The starting design is a helical minibinder of 82 residues, set against Immunity protein 22 from Pantoea.

Target sequence: MNRLIVKKYKENDGIQLIDLSVVGNDINHSLFLGKVDVNEFIGWFLKHEREIREDELPIEIIIYKSLAENVHYSYDTMDVDDDDLVDQMYNYRRGHCLRFASRGCDFPEIYIGKVRGLYEISKFSAAESWKYYIDIEEFFKGIKC

Starting binder sequence: MKEKAVLRLYFFLASELDDYKIKILKKLYKKIKKVFRKNEEKLDKILEILEKHAKEFKEKGIDVSDEEYKKFFEEVEKIIKS

Predicted complex (target, then binder):
Amino acid sequence: MNRLIVKKYKENDGIQLIDLSVVGNDINHSLFLGKVDVNEFIGWFLKHEREIREDELPIEIIIYKSLAENVHYSYDTMDVDDDDLVDQMYNYRRGHCLRFASRGCDFPEIYIGKVRGLYEISKFSAAESWKYYIDIEEFFKGIKC
Amino acid sequence: MKEKAVLRLYFFLASELDDYKIKILKKLYKKIKKVFRKNEEKLDKILEILEKHAKEFKEKGIDVSDEEYKKFFEEVEKIIKS
């Protein structure tokens, strides 16, 4: 189980550089280094904590694909005329995609959520793809302090 | 398929908008769906507008004004009604 850490470079909670990283025994991976409004960013996690902890992807997952890859795969397979499913996917993305945590910063399409009883943070793109299992309890404890 | 491209652009644009603008975008998406498979020329024009504005909104970020969003919504609606 890896640690998910938000590092601030200034004492205040305004717009500043942050480093979102995953840390484990042999792992130290900076997932995002950039400017965000810290209040907005942390506030989004707190606002969506229950969704991140409890919701599952509203489609049948492919178990060897990451959460992020499953979302991308659904764009190719989802029935565009199924309004309920499109709305469910929008609602899932709103509470699990980090682009919604820092609007207007072109934040990467990184997903955080529950998959088969474990908590995952992942990215799936042509340039870069990765998946980590994280300690969600420690993460939320940390950002609440 | 063009319909799936519209869906991808809808999801992208939804991640760029506040809650008020997302409600407008959802209504527009449902109207665009009425064009699917019925008028390919109109769908081509809608897709072109969506791609153009998605690129602009990505580049400008928070600097996109409410007037620019309103103009975008109006352009799409005009093509739908044409």

The binder's first helix lies across the target's helices, with binder Leu7 and Phe11 against a largely hydrophobic patch formed by target Tyr75, Met78, Val80, Val86 and Tyr90. Its second helix runs alongside, reaching the target's acidic stretch around Asp81, and a later binder loop meets target Gly104. All structures and outcomes here come from computation, not from experiment.

Each design is built on and compared with the parent, the best design so far. Replaced residues are always the binder's, and the partners they touch are the target's.

Q: What does Lys4→Tyr + Ser15→His do? In the first helix, Lys4 hydrogen-bonds to the backbone of target Asp76, while Ser15 bonds to Arg99 and touches Phe100.

A: Predicted binding is much weaker, and no reliable bound arrangement emerges. A histidine ring may crowd the space beside target Arg99, but the two replacements cannot be separated.

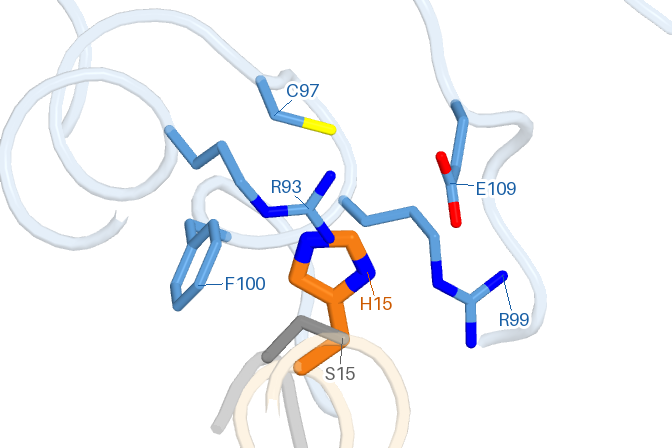
Ser15→His near target Arg93, Arg99 and Phe100, with the old side chain gray, the new one orange and target residues blue. Throughout, dashed lines are the polar contacts of just the one model drawn; the text follows the consensus of the predictions, so the two can differ.

Q: How does Tyr10→Ile + Phe11→Tyr + Tyr29→Phe + Gly61→Gln fare? Tyr10 touches target Val86, Phe11 sits among Tyr75, Met78, Val86, Tyr90 and Arg93, Tyr29 hydrogen-bonds to the Val80 backbone, and Gly61 grazes Gly104.

A: The combination is predicted to impair binding. Its placement is uncertain, but adding a hydroxyl in the hydrophobic patch and removing the bonding hydroxyl of Tyr29 are both plausible costs.

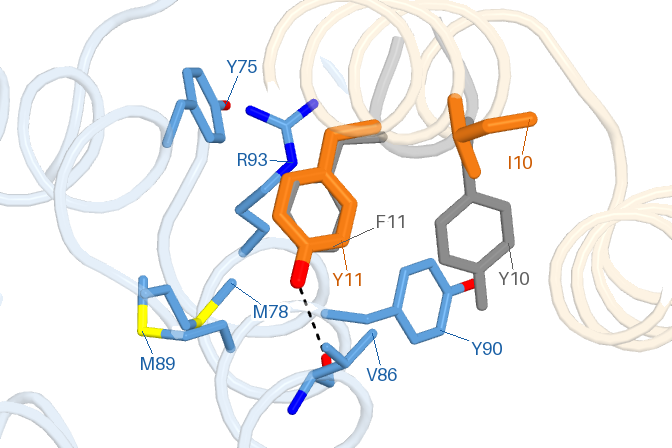
Phe11→Tyr and Tyr10→Ile with target Tyr75, Met78, Val86, Tyr90 and Arg93.

Q: What about Tyr29→Phe + Lys33→Met, in the second helix? Tyr29 bonds to the target's Val80 backbone; Lys33 bonds to the Asp81 backbone and forms a salt bridge with Asp83.

A: Predicted binding is weaker, with no dependable model of the complex. Neither new side chain can make those polar links, and losing them together may loosen this helix.

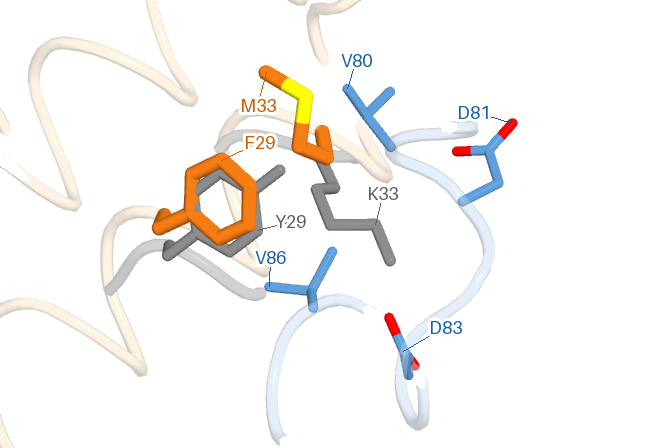
Lys33→Met and Tyr29→Phe beside target Val80, Asp81, Asp83 and Val86.

Q: What follows from Arg8→Leu + Gly61→Leu? Arg8 lies against target Tyr75 and pairs with Asp76, while Gly61, in a loop, only brushes Gly104.

A: This pair is predicted to impair binding. Leu8 keeps Tyr75 but gives up the salt bridge, and Leu61 rests on Gly104. Binder Tyr10 and Tyr29 lose their links to target Val86 and Val80, so a shifted fit may matter more than the missing charge.

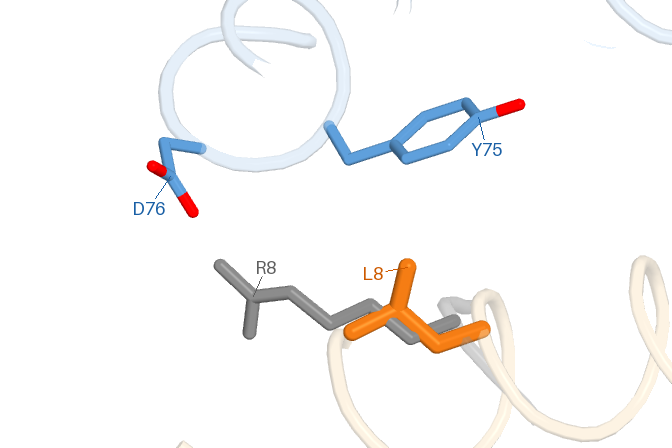
Arg8→Leu next to target Tyr75 and Asp76.

Q: How does the parent respond to Lys33→Asp + Ile62→Ala? Lys33 engages target Asp81 and Asp83, and the loop residue Ile62 touches Gly104.

A: Predicted binding becomes much weaker, and the binder cannot be placed reliably. Asp33 would bring negative charge to an already acidic surface, making repulsion a likely factor, while alanine offers the target loop less surface.

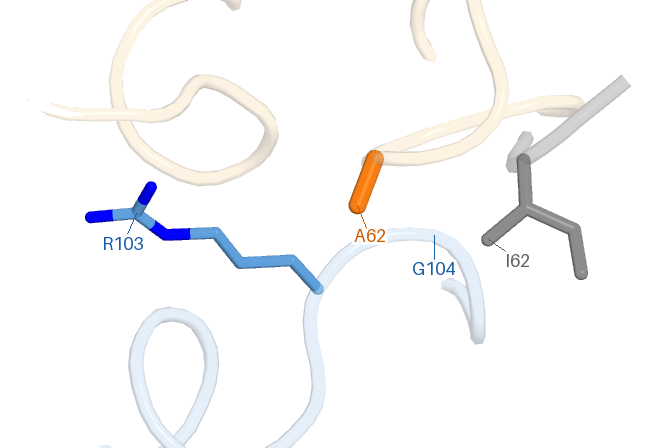
Ile62→Ala near target Arg103 and Gly104, with the variant overlaid on the parent's pose.

Q: What happens with Ala14→Glu + Ile62→Val? Ala14, in the first helix, touches target Tyr90, and Ile62 touches Gly104.

A: Binding is predicted to be weaker. Glu14 gains a salt bridge with target Arg93, but binder Phe11 loses Val86 and Tyr90, and Val62 only skims the target loop. The new charge pair apparently fails to repay the lost packing.

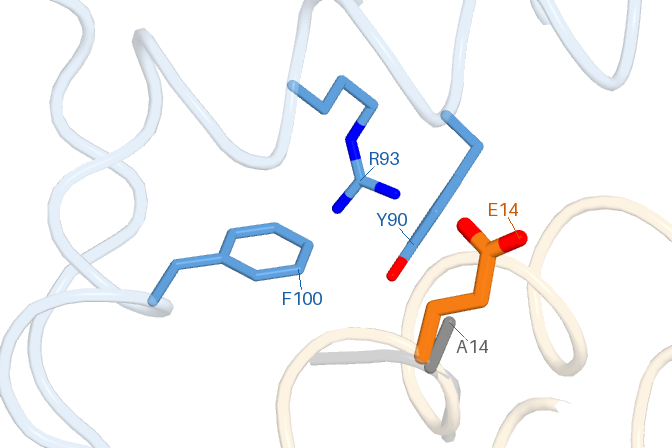
Ala14→Glu among target Tyr90, Arg93 and Phe100.

Q: What does Lys4→Gln do alone? Lys4 rests against target Asp76 and bonds to its backbone.

A: It is predicted to improve binding, and this design becomes the parent. Gln4 still touches Asp76 but hydrogen-bonds to the backbone of Met78. The shorter, neutral amide seems well matched to this loop's exposed backbone.

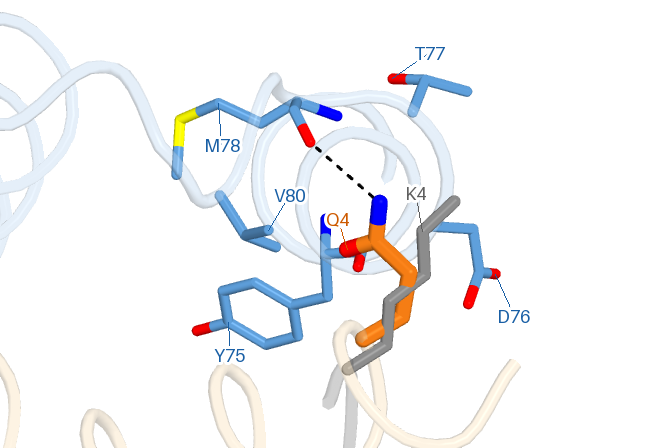
Lys4→Gln beside target Asp76, Thr77 and Met78.

Q: How does Phe11→Leu + Leu43→Ala turn out? Phe11 fills the target patch, now including Met89; Leu43, in the third helix, has no lasting target contact.

A: Much weaker binding is predicted, without a trustworthy bound structure. Leucine probably cannot fill the site as a flat ring does, though trimming Leu43 could also destabilize the binder's fold.

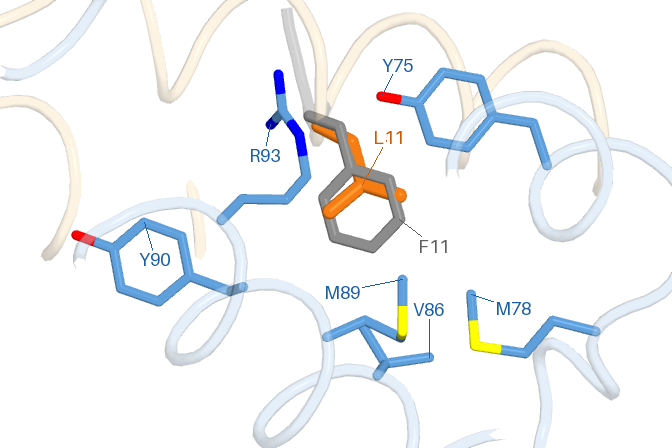
Phe11→Leu amid target Tyr75, Met78, Val86, Met89, Tyr90 and Arg93.

Q: What is the effect of Leu7→Val + Arg8→Glu? Leu7 touches target Met78, Val80 and Val86; Arg8 touches Tyr75 and pairs with Asp76.

A: Predicted binding is about the same, and the parent stays. Val7 reaches only Val80 and Glu8 keeps only Tyr75, while binder Gln4 gains a bond to the Asp76 backbone, perhaps compensating. The salt bridge at position 8 appears dispensable.

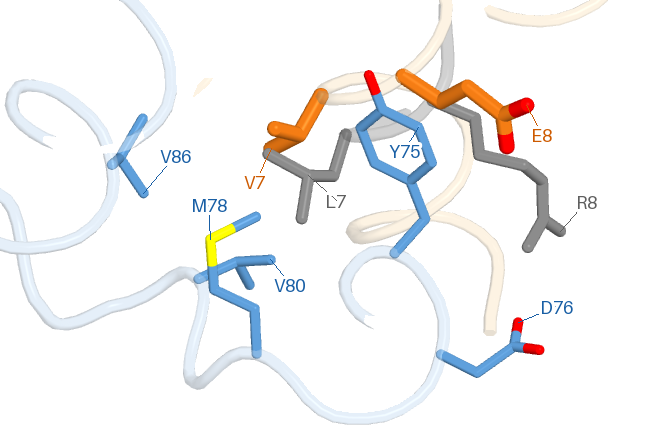
Leu7→Val and Arg8→Glu with target Tyr75, Asp76, Met78, Val80 and Val86.

Q: What comes of Tyr10→Leu + Tyr69→Asp? Tyr10 leans on target Val86, while Tyr69, in the fourth helix, makes no consistent target contact.

A: These replacements are predicted to impair binding. Neither new residue holds the target, and binder Leu7 and Phe11 lose Met78 and Met89, respectively. The Tyr10 ring may support the central packing, although Asp69 could instead disturb the binder itself.

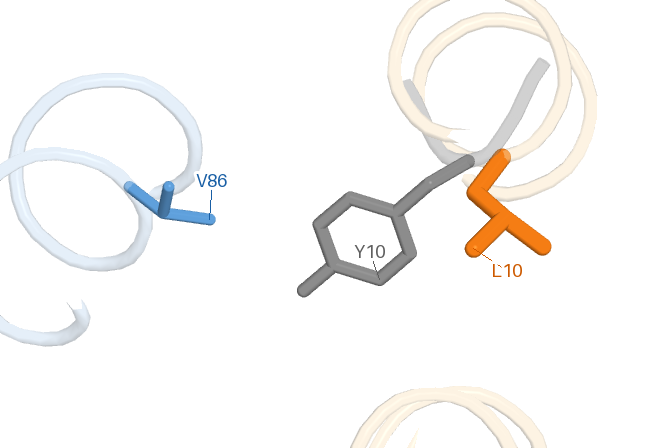
Tyr10→Leu near target Val86.

Q: How about Gln4→Met + Leu7→Gln + Glu16→Gln + Lys26→Tyr? Gln4 bonds to the target's Met78 backbone, Leu7 sits in the hydrophobic patch, Glu16 pairs with Arg99, and Lys26 touches Tyr90.

A: Predicted binding is much weaker, and the complex is too uncertain to read contacts from. Met4 cannot supply the side-chain hydrogen bond, and Gln7 puts a polar group among hydrophobic ones; either could contribute.

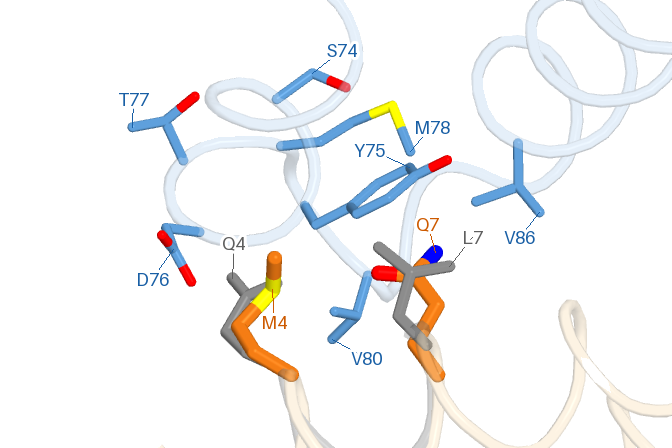
Leu7→Gln and Gln4→Met, overlaid on the parent's pose, near target Asp76, Met78, Val80 and Val86.

Q: What does Leu7→Met + Phe11→Asp bring? Both original residues lie in the target's hydrophobic patch, sharing Met78 and Val86.

A: The pair is predicted to impair binding greatly, leaving no convincing pose. Aspartate is the likelier cause, since it removes the ring and would bury a charge, whereas methionine remains hydrophobic.

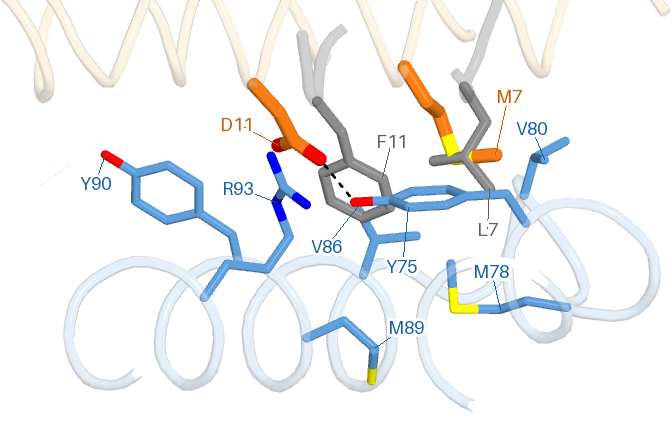
Phe11→Asp and Leu7→Met with target Tyr75, Met78, Val80, Val86 and Tyr90.

Q: What happens with Ser15→Pro + Glu16→Phe, at the end of the first helix? Ser15 bonds to target Arg99 and touches Phe100; Glu16 forms a salt bridge with Arg99.

A: Predicted binding is stronger, and both replacements enter the parent. Pro15 nestles against Arg99 and Phe100, while Phe16 makes only glancing contact. Binder Phe12 gains a backbone hydrogen bond to Arg99, and Ala14 reaches Phe100. A reshaped helix end may fit closely enough to outweigh the lost polar links.

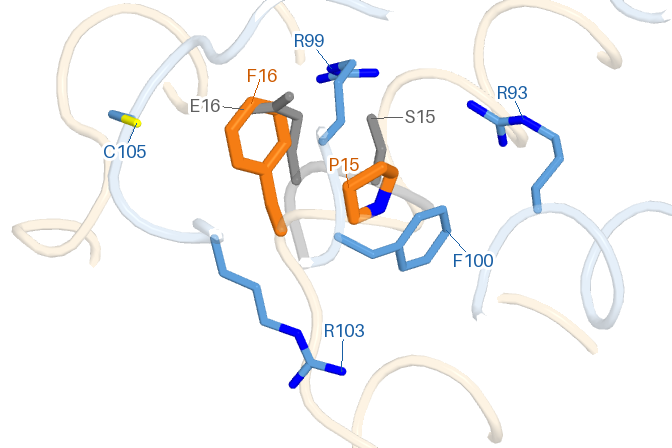
Ser15→Pro and Glu16→Phe beside target Arg99, Phe100, Arg103 and Cys105.

Q: How does Phe11→Tyr + Pro15→Ser compare? Phe11 occupies the central patch, and Pro15 touches target Arg99 and Phe100.

A: Here predicted binding is much weaker. Tyr11 bonds to the Val86 backbone but loses Met78 and Met89. Ser15 keeps only Phe100, and the contacts just gained by binder Phe12 and Ala14 vanish. That suggests proline supports them, though the tyrosine may share responsibility.

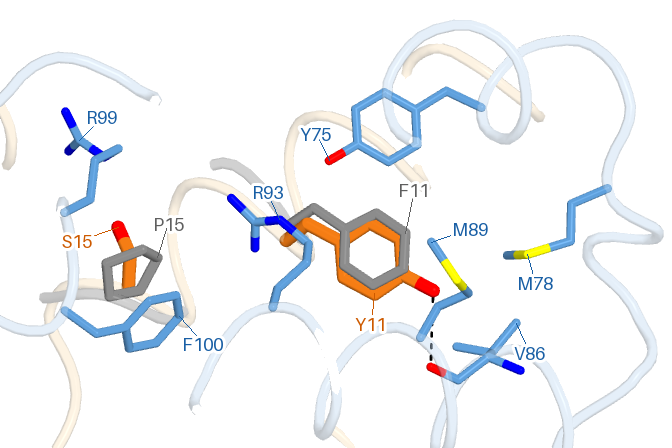
Phe11→Tyr and Pro15→Ser with target Met78, Val86, Met89, Arg99 and Phe100.

Q: What results from Gln4→Tyr + Phe11→Tyr + Phe36→Leu + Ile62→Phe? Gln4 touches target Asp76, Met78 and Val80, Phe11 fills the patch, Phe36 touches Val80, and Ile62 meets Gly104.

A: Together they are predicted to impair binding severely. Tyr4 retains a bond to Met78, but Tyr11 keeps only Tyr75 and Arg93, Leu36 loses its contact, and Phe62 moves to Asp106. The hydroxyl at position 11 again seems poorly accommodated, though it is not tested alone.

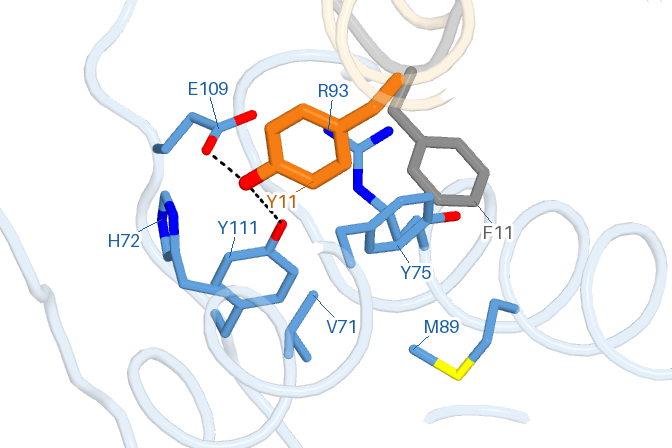
Phe11→Tyr near target Tyr75, Met89 and Arg93.

Q: What does Glu56→Phe + Ile62→Lys do? Glu56, in the third helix, has no persistent target partner, and Ile62 touches Gly104.

A: Stronger binding is predicted, making this the new parent. Lys62 forms a salt bridge with target Glu40, and its backbone bonds to that of Gly104. Phe56 stays out of contact, so the long, positive lysine is the likelier contributor.

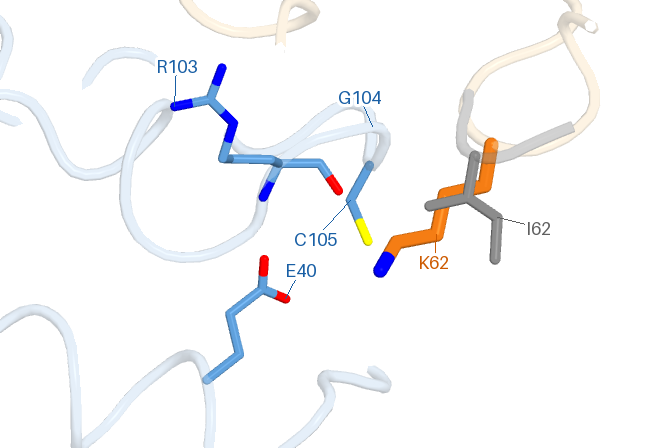
Ile62→Lys with target Glu40, Arg103, Gly104 and Cys105.

Q: What about Ile22→Val alone? Ile22, in the second helix, lies against target Tyr90.

A: It is predicted to impair binding. Val22 still touches Tyr90, and binder Asp19 even gains a salt bridge with Arg94, so the contacts do not explain the result. The smaller side chain may simply fit less snugly.

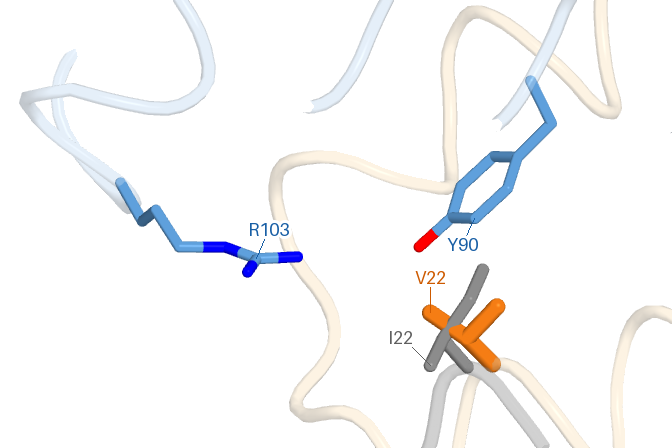
Ile22→Val near target Tyr90 and Arg103.

Q: How does Arg8→Tyr + Arg37→Lys fare? Arg8 touches target Tyr75 and pairs with Asp76; Arg37, in a loop, pairs with Asp81.

A: Predicted binding is much weaker. Tyr8 keeps Tyr75, but both salt bridges disappear and Lys37 finds no stable partner. Since position 8 has shed its bridge before without net cost, suspicion falls on losing the reach and broad charged tip of Arg37.

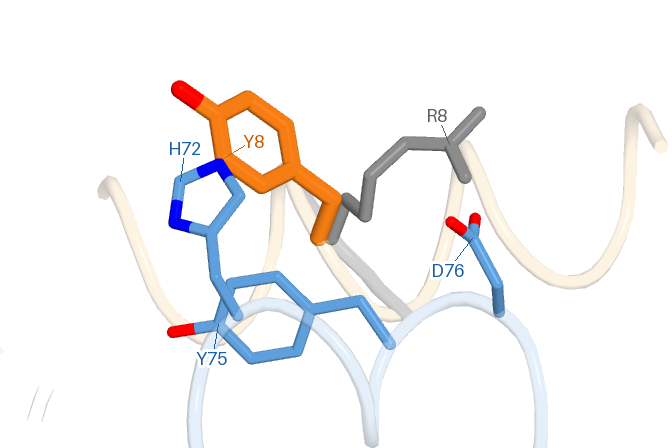
Arg8→Tyr beside target His72, Tyr75 and Asp76.

Q: What follows from Arg8→Tyr + Ala14→Gln + Lys33→Met + Lys81→Asn? Arg8 engages target Tyr75 and Asp76, Ala14 touches Tyr90 and Phe100, and Lys33 holds Asp81 and Asp83. Binder Lys81, in the fourth helix, has no regular partner.

A: This set is predicted to improve binding and is carried forward. Tyr8 rests on Tyr75, Gln14 keeps both aromatic partners and adds a hydrogen bond to Arg93, Met33 settles against Val80, and Asn81 remains out of contact. No replacement can claim the gain alone. Tyr8 and Met33 appeared earlier in designs with weaker predicted binding; keeping binder Arg37 and Tyr29 this time may be the difference.

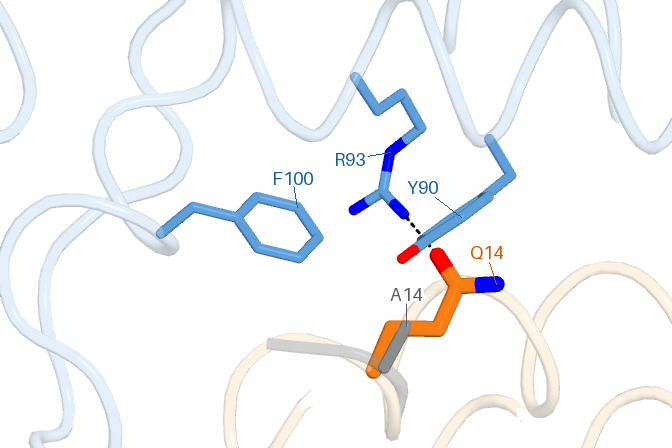
Ala14→Gln among target Tyr90, Arg93 and Phe100.

That design is the best overall, with a confidently modelled interface and much stronger predicted binding than the start. It carries Lys4→Gln + Arg8→Tyr + Ala14→Gln + Ser15→Pro + Glu16→Phe + Lys33→Met + Glu56→Phe + Ile62→Lys + Lys81→Asn.

Final binder sequence: MKEQAVLYLYFFLQPFLDDYKIKILKKLYKKIMKVFRKNEEKLDKILEILEKHAKFFKEKGKDVSDEEYKKFFEEVEKIINS

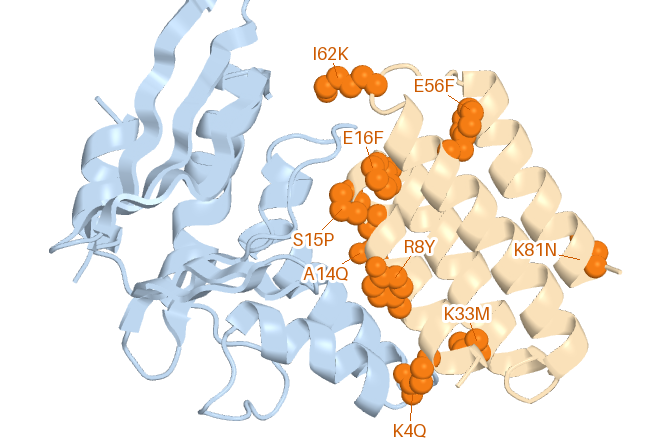
The whole final complex, with the target pale blue, the binder pale orange and side chains that differ from the start as orange spheres.

For this target, the predictions favor a hydrophobic center built on binder Phe11, supported by a nonpolar residue at 7, Tyr10 against target Val86 and Ile22 against target Tyr90. Around it they favor glutamine at 4 for the target's Met78 backbone, a neutral amide at 14 for Arg93, proline at 15 against Arg99 and Phe100, and Tyr29 for the Val80 backbone. Positive side chains suit the edges: arginine at 37 by target Asp79 and Asp81, and lysine at 62 by Glu40. Positions 8 and 33 can exchange salt bridges for packing in the right company.

The predictions argue against replacing Phe11, even with tyrosine, shortening Ile22, swapping Arg37 for lysine, or placing an acid at 33. Most of these preferences come from combined replacements; only those for Gln4 and Ile22 rest on single changes.